# An antibody Fv against a NifU domain: reading the interface swap by swap

The surface this antibody covered was mostly helical, a mix of leucines, small polar residues and charged side chains. It belonged to a NifU domain-containing protein from Bacillota. All structures and binding outcomes here were computed, with no experimental affinity measurements behind them.

Target sequence: MTLSIREQIEKVLEKDVRPSLAEHQGDVVIVDYADHILRIRLTGQCSGCPSAQLTTEELISAKVREAIEDVHDVILVSGVSDTLIAQAKAILRERHTQR

Starting Fv: VH: QVQLPESGPRLVKPSETLSLTCSVSGESVTNPSSSWTWIRQHPGKGLEWIGNIYHFGISVYSPSLKTRLTISIDTSKNQFYLRLNSATAADTAVYYCARVAYGADSYGRQWPYVDVWGQGTTVTVSS VL: DIVMTQSPLSLPVTPGEPASISCRSSQSVLSSNGYYFLDWYLQKPGQSPQLLIYLVSNRASGVPDRFSGSGSGTYFTLKISRVEAEDVGVYYCMQLRHPPRTFGQGTKVEIK

Co-folded model of the target and the binder:
Amino acid sequence: MTLSIREQIEKVLEKDVRPSLAEHQGDVVIVDYADHILRIRLTGQCSGCPSAQLTTEELISAKVREAIEDVHDVILVSGVSDTLIAQAKAILRERHTQR
Amino acid sequence: QVQLPESGPRLVKPSETLSLTCSVSGESVTNPSSSWTWIRQHPGKGLEWIGNIYHFGISVYSPSLKTRLTISIDTSKNQFYLRLNSATAADTAVYYCARVAYGADSYGRQWPYVDVWGQGTTVTVSS
Amino acid sequence: DIVMTQSPLSLPVTPGEPASISCRSSQSVLSSNGYYFLDWYLQKPGQSPQLLIYLVSNRASGVPDRFSGSGSGTYFTLKISRVEAEDVGVYYCMQLRHPPRTFGQGTKVEIK
């Protein structure tokens, strides 16, 4: 049985990222994965510190891209509408598929 | 004000472990506004990034060194470390530790930059 | 990996004359926040590297205004309007957008 890319990403987050975030009363959620781009949101205490957010994005990007070749970019979203992101993803997927 | 002297053996035999210490003064290694990195420079060559360790103790490594490399932090001594197993002559270099700072503008946009470097320590891997 | 390619690799200059160094990235170094994570470092003879320019065009503290940076996309330039003897050394561009973080090969600026 081969795990989906989404499930593989969740395993990487669970193993390599979440234990450290939990020590600092933070967590991470997947907003979206499409077109080789992973979008995440930091929750808890990590979401309130700007410098911790960039360092955490860098860590997550490195760990995920190291383990999963299909992931080309990781983007931290903060307070931006998830609906707007989902709409942009749908437009990009439609154009990519038609090429 | 922030200083990052490197220390460790200058000569390492092939197949042994290259171990270096970066002693940080003027700032805590746990400062969430910073991360810590190792960079090396082979004789007569340019700079090569080795890896980075974040304030919460997790490391990211150069893919070419990942299987042999450990970067770790000791908050009680305010130090971070480089450990490179199975050394070869190709690991001969000047090793720098450095601070990665994170700038921000009034709109909350952020960027990393390497702002403070140690003086560098030469490590030779030779029989 | 993002490959950073500098040109020229050797740049002999006469004091008082301008110098220009280019840096090209094999992939985008643009962050989602609109900034290019592209810096320039100077390594003077016998010294550690030091930050010169960050985010393409911003001078680090204490850097004279004869140093300027520019560029966009995947092509970036460092210029020295009037080279001084203290400017000799090796100049590196660096991308910090994606690990592994990578440097250009270096451009050696020296007085001829």

H: and L: mark the binder's heavy and light chains, and residues without a prefix belong to the target. Numbering is sequential along each chain. A script chose the swaps, and each design was built on and compared with the working design, the best one so far.

## 1. H:S33D and H:Y54K

In CDR-H1, H:S33 hydrogen-bonded to S51. In CDR-H2, H:Y54 packed against T55, E58 and L59 and hydrogen-bonded to E58. With both swapped, the design was predicted to bind far worse. No reliable pose emerged, so neither new charge could be blamed individually.

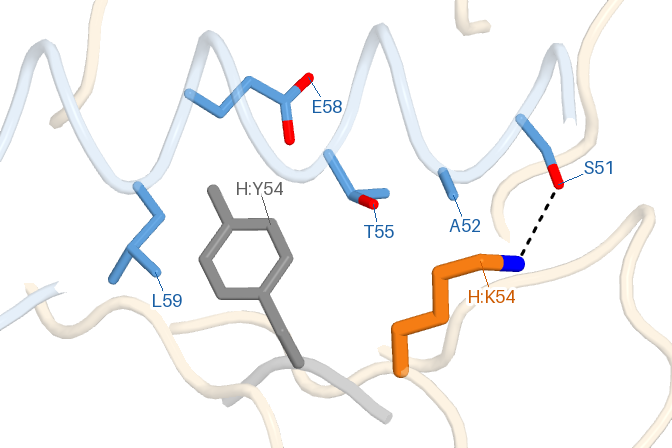
H:Y54K near target S51, A52, T55, E58 and L59, with the old side chain gray, the new one orange and the target's residues blue. Here and below, any dashes link polar atoms that lie close in one sampled model; the text follows the consensus of the predictions, so the two can differ.

## 2. H:S59T and L:R101L

The backbone of H:S59 hydrogen-bonded to K63, while L:R101, in CDR-L3, formed a salt bridge with E58. Predicted binding was greatly reduced. Leucine cannot make that bridge, but the model placed the binder too uncertainly to reveal a cause.

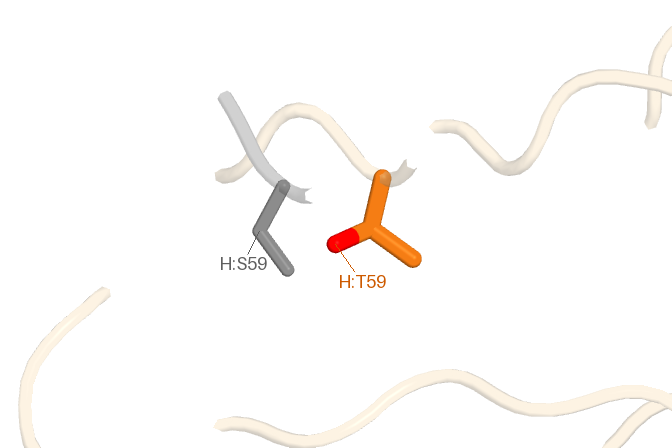
H:S59T, with no target residue near enough to draw.

## 3. H:Y102F and L:R97F

H:Y102, in CDR-H3, lay against L54, T55 and E58 and hydrogen-bonded to E58. L:R97 formed a salt bridge with D73. By the model, this design was less likely to bind. The pose shifted, H:F102 kept only L54, and L:F97 merely packed against D73. Losing polar partners for both acids probably outweighed new contacts from L:S32.

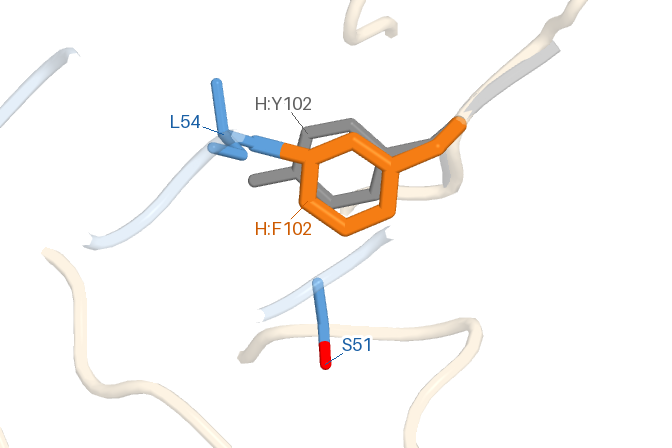
H:Y102F near target S51 and L54, with the old binder laid onto the new pose.

## 4. H:F56R and L:R101Y

These swaps replaced a CDR-H2 ring resting on H24 and L59, along with the arginine paired with E58. The design was predicted to bind worse. Arginine may suit a partly hydrophobic patch poorly, though no trustworthy pose was available to check.

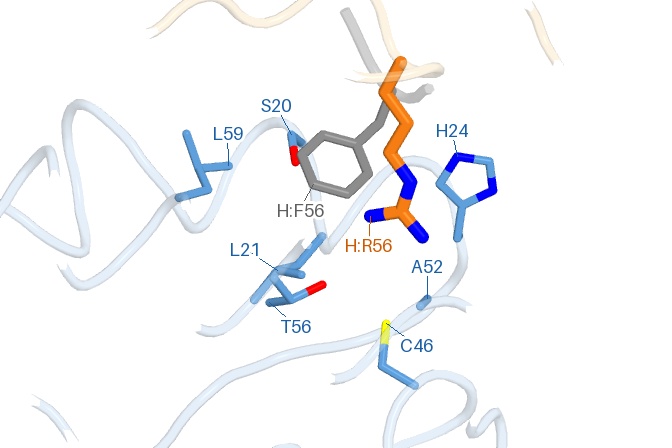
H:F56R among target S20, L21, H24, C46, A52, T56 and L59.

## 5. H:P32I and H:I58E

H:P32 only grazed S51, A52 and T55, while H:I58 packed against S20 and L59. Predicted binding was essentially unchanged, and the starting Fv remained the working design. H:I32 still made only glancing contact. H:E58 kept the packing and added a hydrogen bond to S20, which may have offset the cost of placing a charge there.

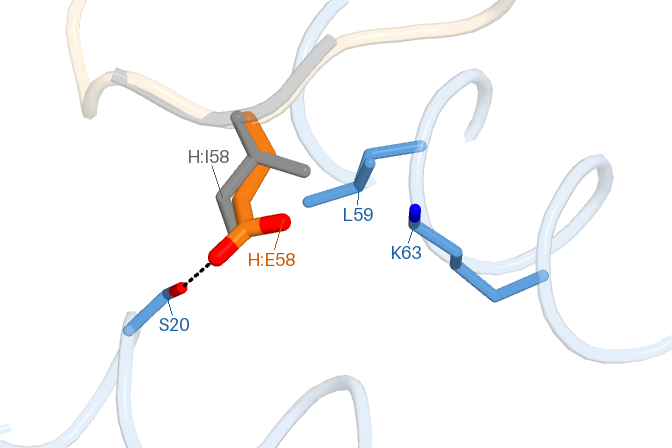
H:I58E beside target S20, L59 and K63, with the old binder laid onto the new pose.

## 6. H:F56I and L:R101H

Again the old residues were the ring on H24 and L59 and the arginine bridging to E58. This pair was predicted to bind better, and both swaps entered the working design.

H:I56 kept the ring's partners and also reached S20, and L:F37 came to rest on L54. L:H101 made no lasting target contact, so the salt bridge was dispensable in this combination. A branched aliphatic side chain may fit the patch better than a flat ring, but neither swap was tested alone.

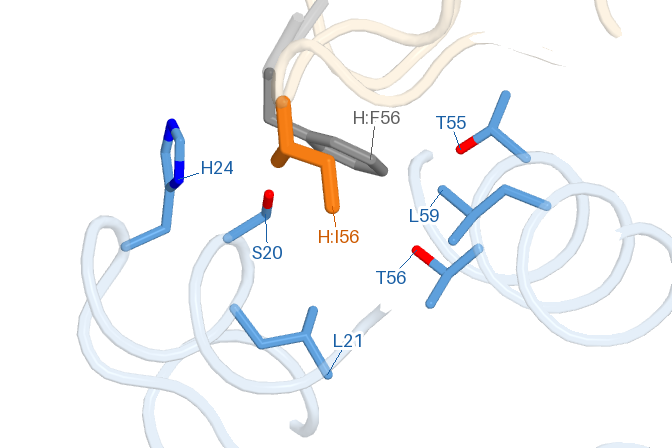
H:F56I among target S20, L21, H24, T55, T56 and L59.

## 7. H:S59L and H:Y102F

H:S59 held K63 through its backbone, and H:Y102 hydrogen-bonded to E58 while covering L54 and T55. The model rated this design far less likely to bind. In a shifted pose, H:L59 only brushed the target's L59, H:F102 kept just L54, and CDR-H1 lost contacts. The echo of design 3 suggested that the tyrosine hydroxyl mattered, although both designs carried another swap.

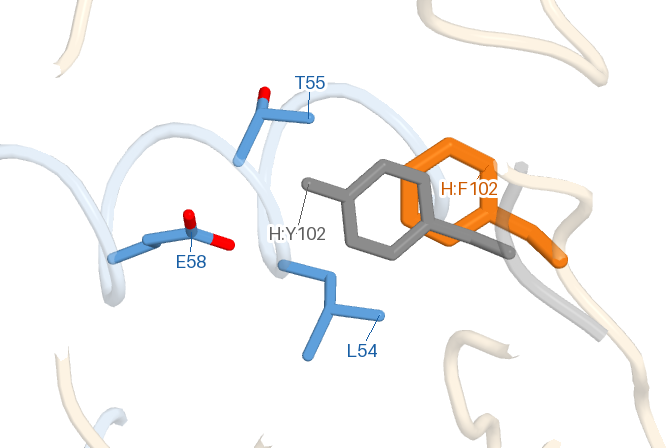
H:Y102F near target L54, T55 and E58.

## 8. H:G103P

H:G103, next to that tyrosine in CDR-H3, had no consistent contact with the target. Predicted binding was greatly improved, and the proline joined the working design.

The proline made no consistent contact either, but its surroundings changed. H:Q110 gained a hydrogen bond to the S51 backbone, L:P99 packed against E58, and H:S33 traded its hydrogen bond to S51 for packing. Proline restricts a backbone that glycine leaves flexible, so it plausibly held the loop in a shape suited to the target.

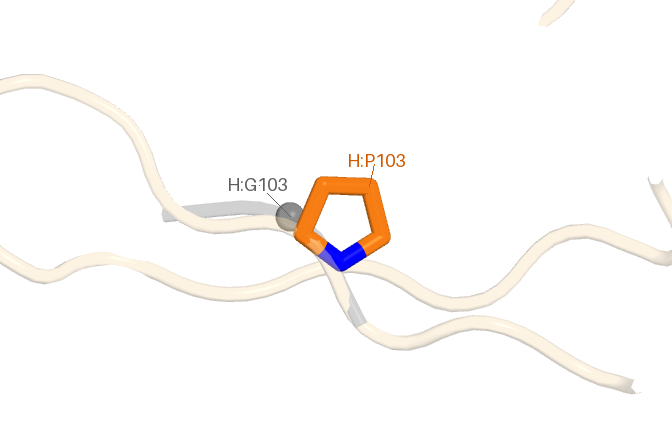
H:G103P, with no target residue close enough to show.

## 9. H:H55N and L:H98E

H:H55 lightly touched A52, T55 and T56, and L:H98 both packed against and hydrogen-bonded to R65. The design was predicted to bind worse. L:E98 did form a salt bridge with R65, but L:R97 now sat near that same positive charge, L:P99 left E58, and H:N55 had no stable contact. Repulsion and lost packing may have outweighed the new bridge.

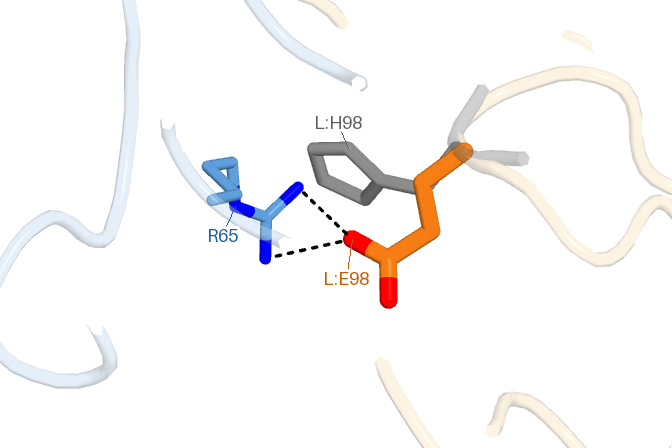
L:H98E beside target R65, with the old binder laid onto the new pose.

## 10. H:Y54V

This swap alone replaced the tyrosine that spanned T55, E58 and L59 and hydrogen-bonded to E58. Predicted binding fell sharply. The pose shifted, leaving valine against S51, A52 and T55. It was probably too short to reach E58 and L59, and its side chain cannot hydrogen-bond.

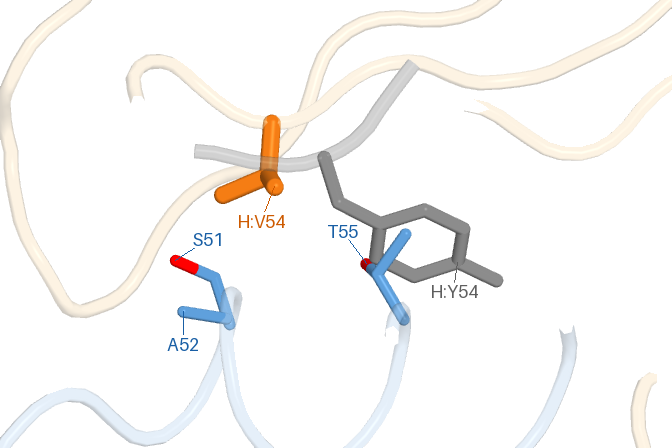
H:Y54V near target S51, A52 and T55, with the old binder laid onto the new pose.

## 11. H:P112L

H:P112, in CDR-H3, just skimmed L54 and E58. With leucine there, the design was less likely to bind, by the model. The contact stayed slight, L:H101 gained a hydrogen bond to E58, and H:S33 lost its packing on S51. These changes explained little, though the proline may have supported the loop's shape.

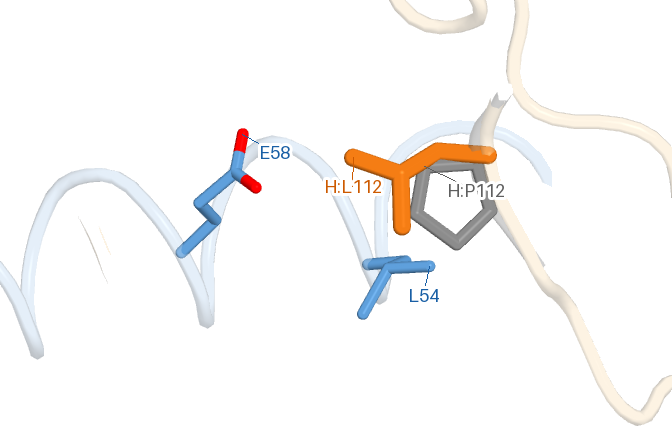
H:P112L near target L54 and E58.

## 12. H:Y54H

The tyrosine on T55, E58 and L59 gave way to a smaller polar ring. The result was predicted to bind far worse. In a shifted pose, histidine hydrogen-bonded to S51 and the A52 backbone but reached neither E58 nor L59. New hydrogen bonds elsewhere apparently could not replace that anchor.

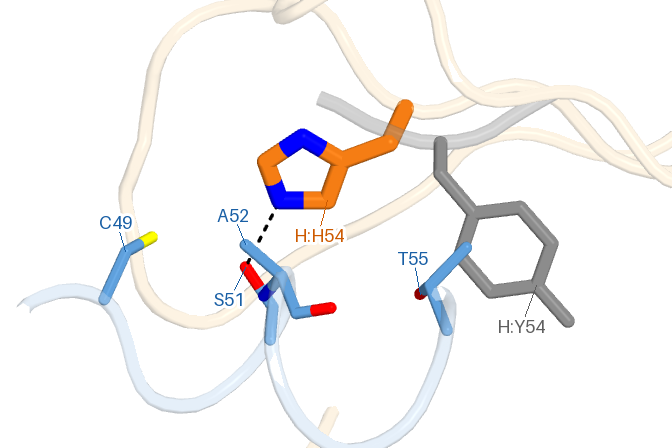
H:Y54H near target C49, S51, A52 and T55, with the old binder laid onto the new pose.

## 13. H:P32L and H:Y54F

In the working design, H:P32 packed against A52 and hydrogen-bonded to T55 through its backbone, while H:Y54 bonded to E58. Predicted binding was heavily reduced. H:F54 kept the tyrosine's packing but lacked its hydrogen bond, and H:L32 lay against C49 instead of A52 and T55. The missing hydroxyl was a likely cause, but the proline swap could have contributed.

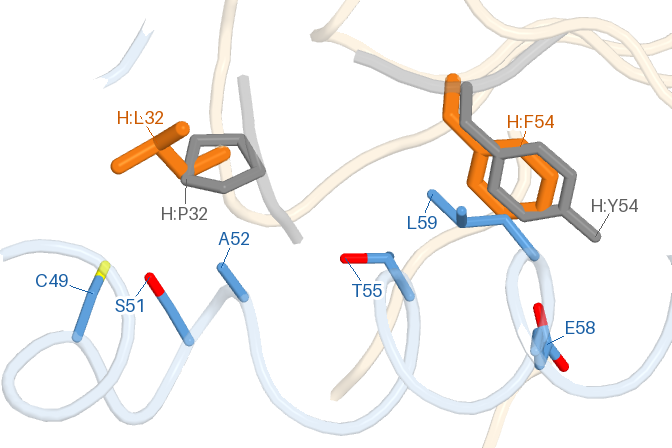
H:Y54F and H:P32L near target C49, S51, A52, T55, E58 and L59.

## 14. H:N52T and H:Y54N

H:N52 sat at the fringe of E58, which H:Y54 gripped along with T55 and L59. By the model, the design was much less likely to bind. Both new residues packed against L59, and H:N54 hydrogen-bonded to T56. Neither engaged E58, which probably contributed to the loss.

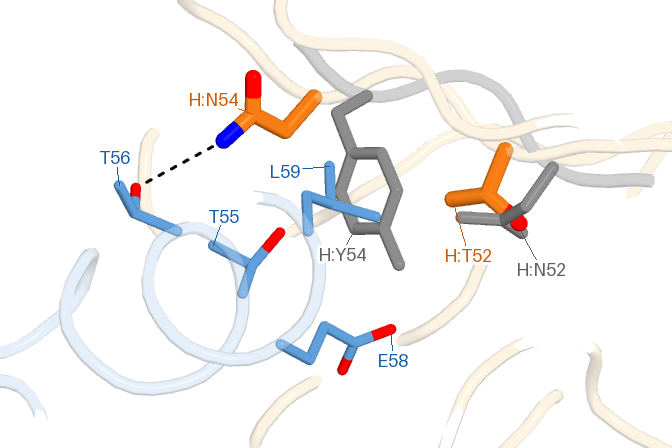
H:Y54N and H:N52T near target T55, T56, E58 and L59.

## 15. H:Q110Y

H:Q110, in CDR-H3, hydrogen-bonded to the backbone of S51 and L54 and packed against L54. The swap was predicted to make binding far worse. Tyrosine covered P50, S51 and L54 but made neither hydrogen bond. This stretch of exposed backbone seemed to need a polar partner like the amide more than extra packing.

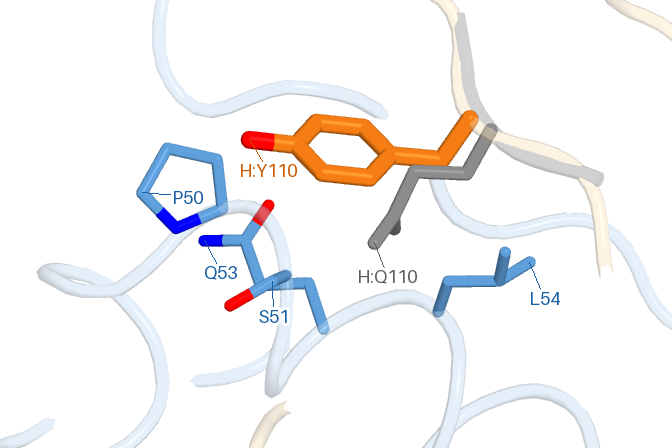
H:Q110Y beside target P50, S51, Q53 and L54.

## 16. H:Y54Q

A flexible amide replaced the ring that covered T55, E58 and L59. Predicted binding dropped steeply. The pose shifted, and glutamine packed against T55 and hydrogen-bonded to T56. Like valine and histidine, it missed E58 and L59, suggesting that tyrosine's reach and hydroxyl worked together.

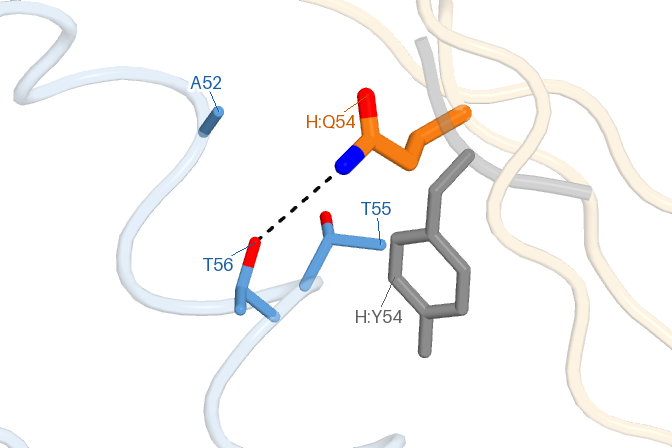
H:Y54Q near target A52, T55 and T56, with the old binder laid onto the new pose.

## 17. H:P32Y and H:S34Q

H:P32 rested on A52 with a backbone hydrogen bond to T55, which H:S34 only grazed. This design was predicted to bind worse. H:Y32 kept the proline's contacts and added C49, while H:Q34 remained peripheral. The contacts did not account for the decline.

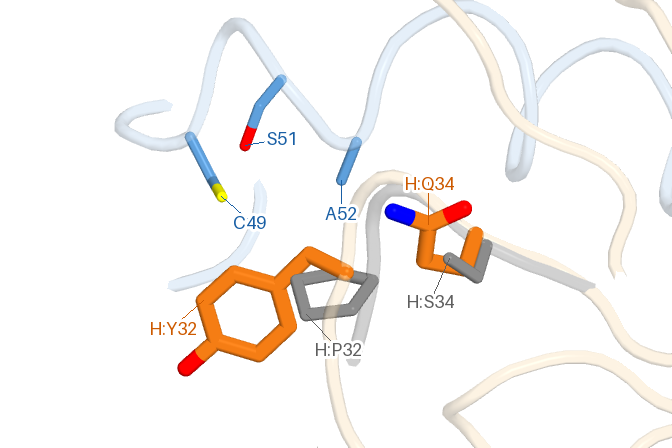
H:P32Y and H:S34Q near target C49, S51 and A52.

## What this target wants

The best overall was design 8, carrying H:F56I, L:R101H and H:G103P. It was predicted to bind far better than the start, with a confidently modelled interface.

Final Fv: VH: QVQLPESGPRLVKPSETLSLTCSVSGESVTNPSSSWTWIRQHPGKGLEWIGNIYHIGISVYSPSLKTRLTISIDTSKNQFYLRLNSATAADTAVYYCARVAYPADSYGRQWPYVDVWGQGTTVTVSS VL: DIVMTQSPLSLPVTPGEPASISCRSSQSVLSSNGYYFLDWYLQKPGQSPQLLIYLVSNRASGVPDRFSGSGSGTYFTLKISRVEAEDVGVYYCMQLRHPPHTFGQGTKVEIK

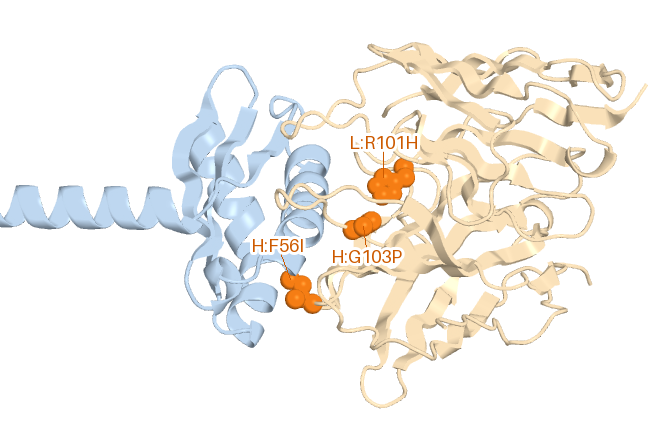
The final complex, with the target pale blue, the binder pale orange and side chains that differ from the start as orange spheres.

The predictions favored tyrosines at H:54 and H:102, each hydrogen-bonding to E58 while packing on the surrounding helix, and glutamine at H:110 to meet the backbone of S51 and L54. They favored prolines at H:103 and H:112, probably for loop shape. Isoleucine at H:56, accompanied by histidine at L:101, suited the S20, H24 and L59 patch, while H:58 tolerated glutamate in the one pair tried.

Around that core, the favored design kept H:P32 on A52, the H:S59 backbone on K63, L:H98 on R65, and salt bridges from H:K66 to E66 and L:R97 to D73, though none was tested alone. The predictions argued against replacing either tyrosine, trading backbone hydrogen bonds for bulk, or assuming that an added contact would repay the loss of an established one.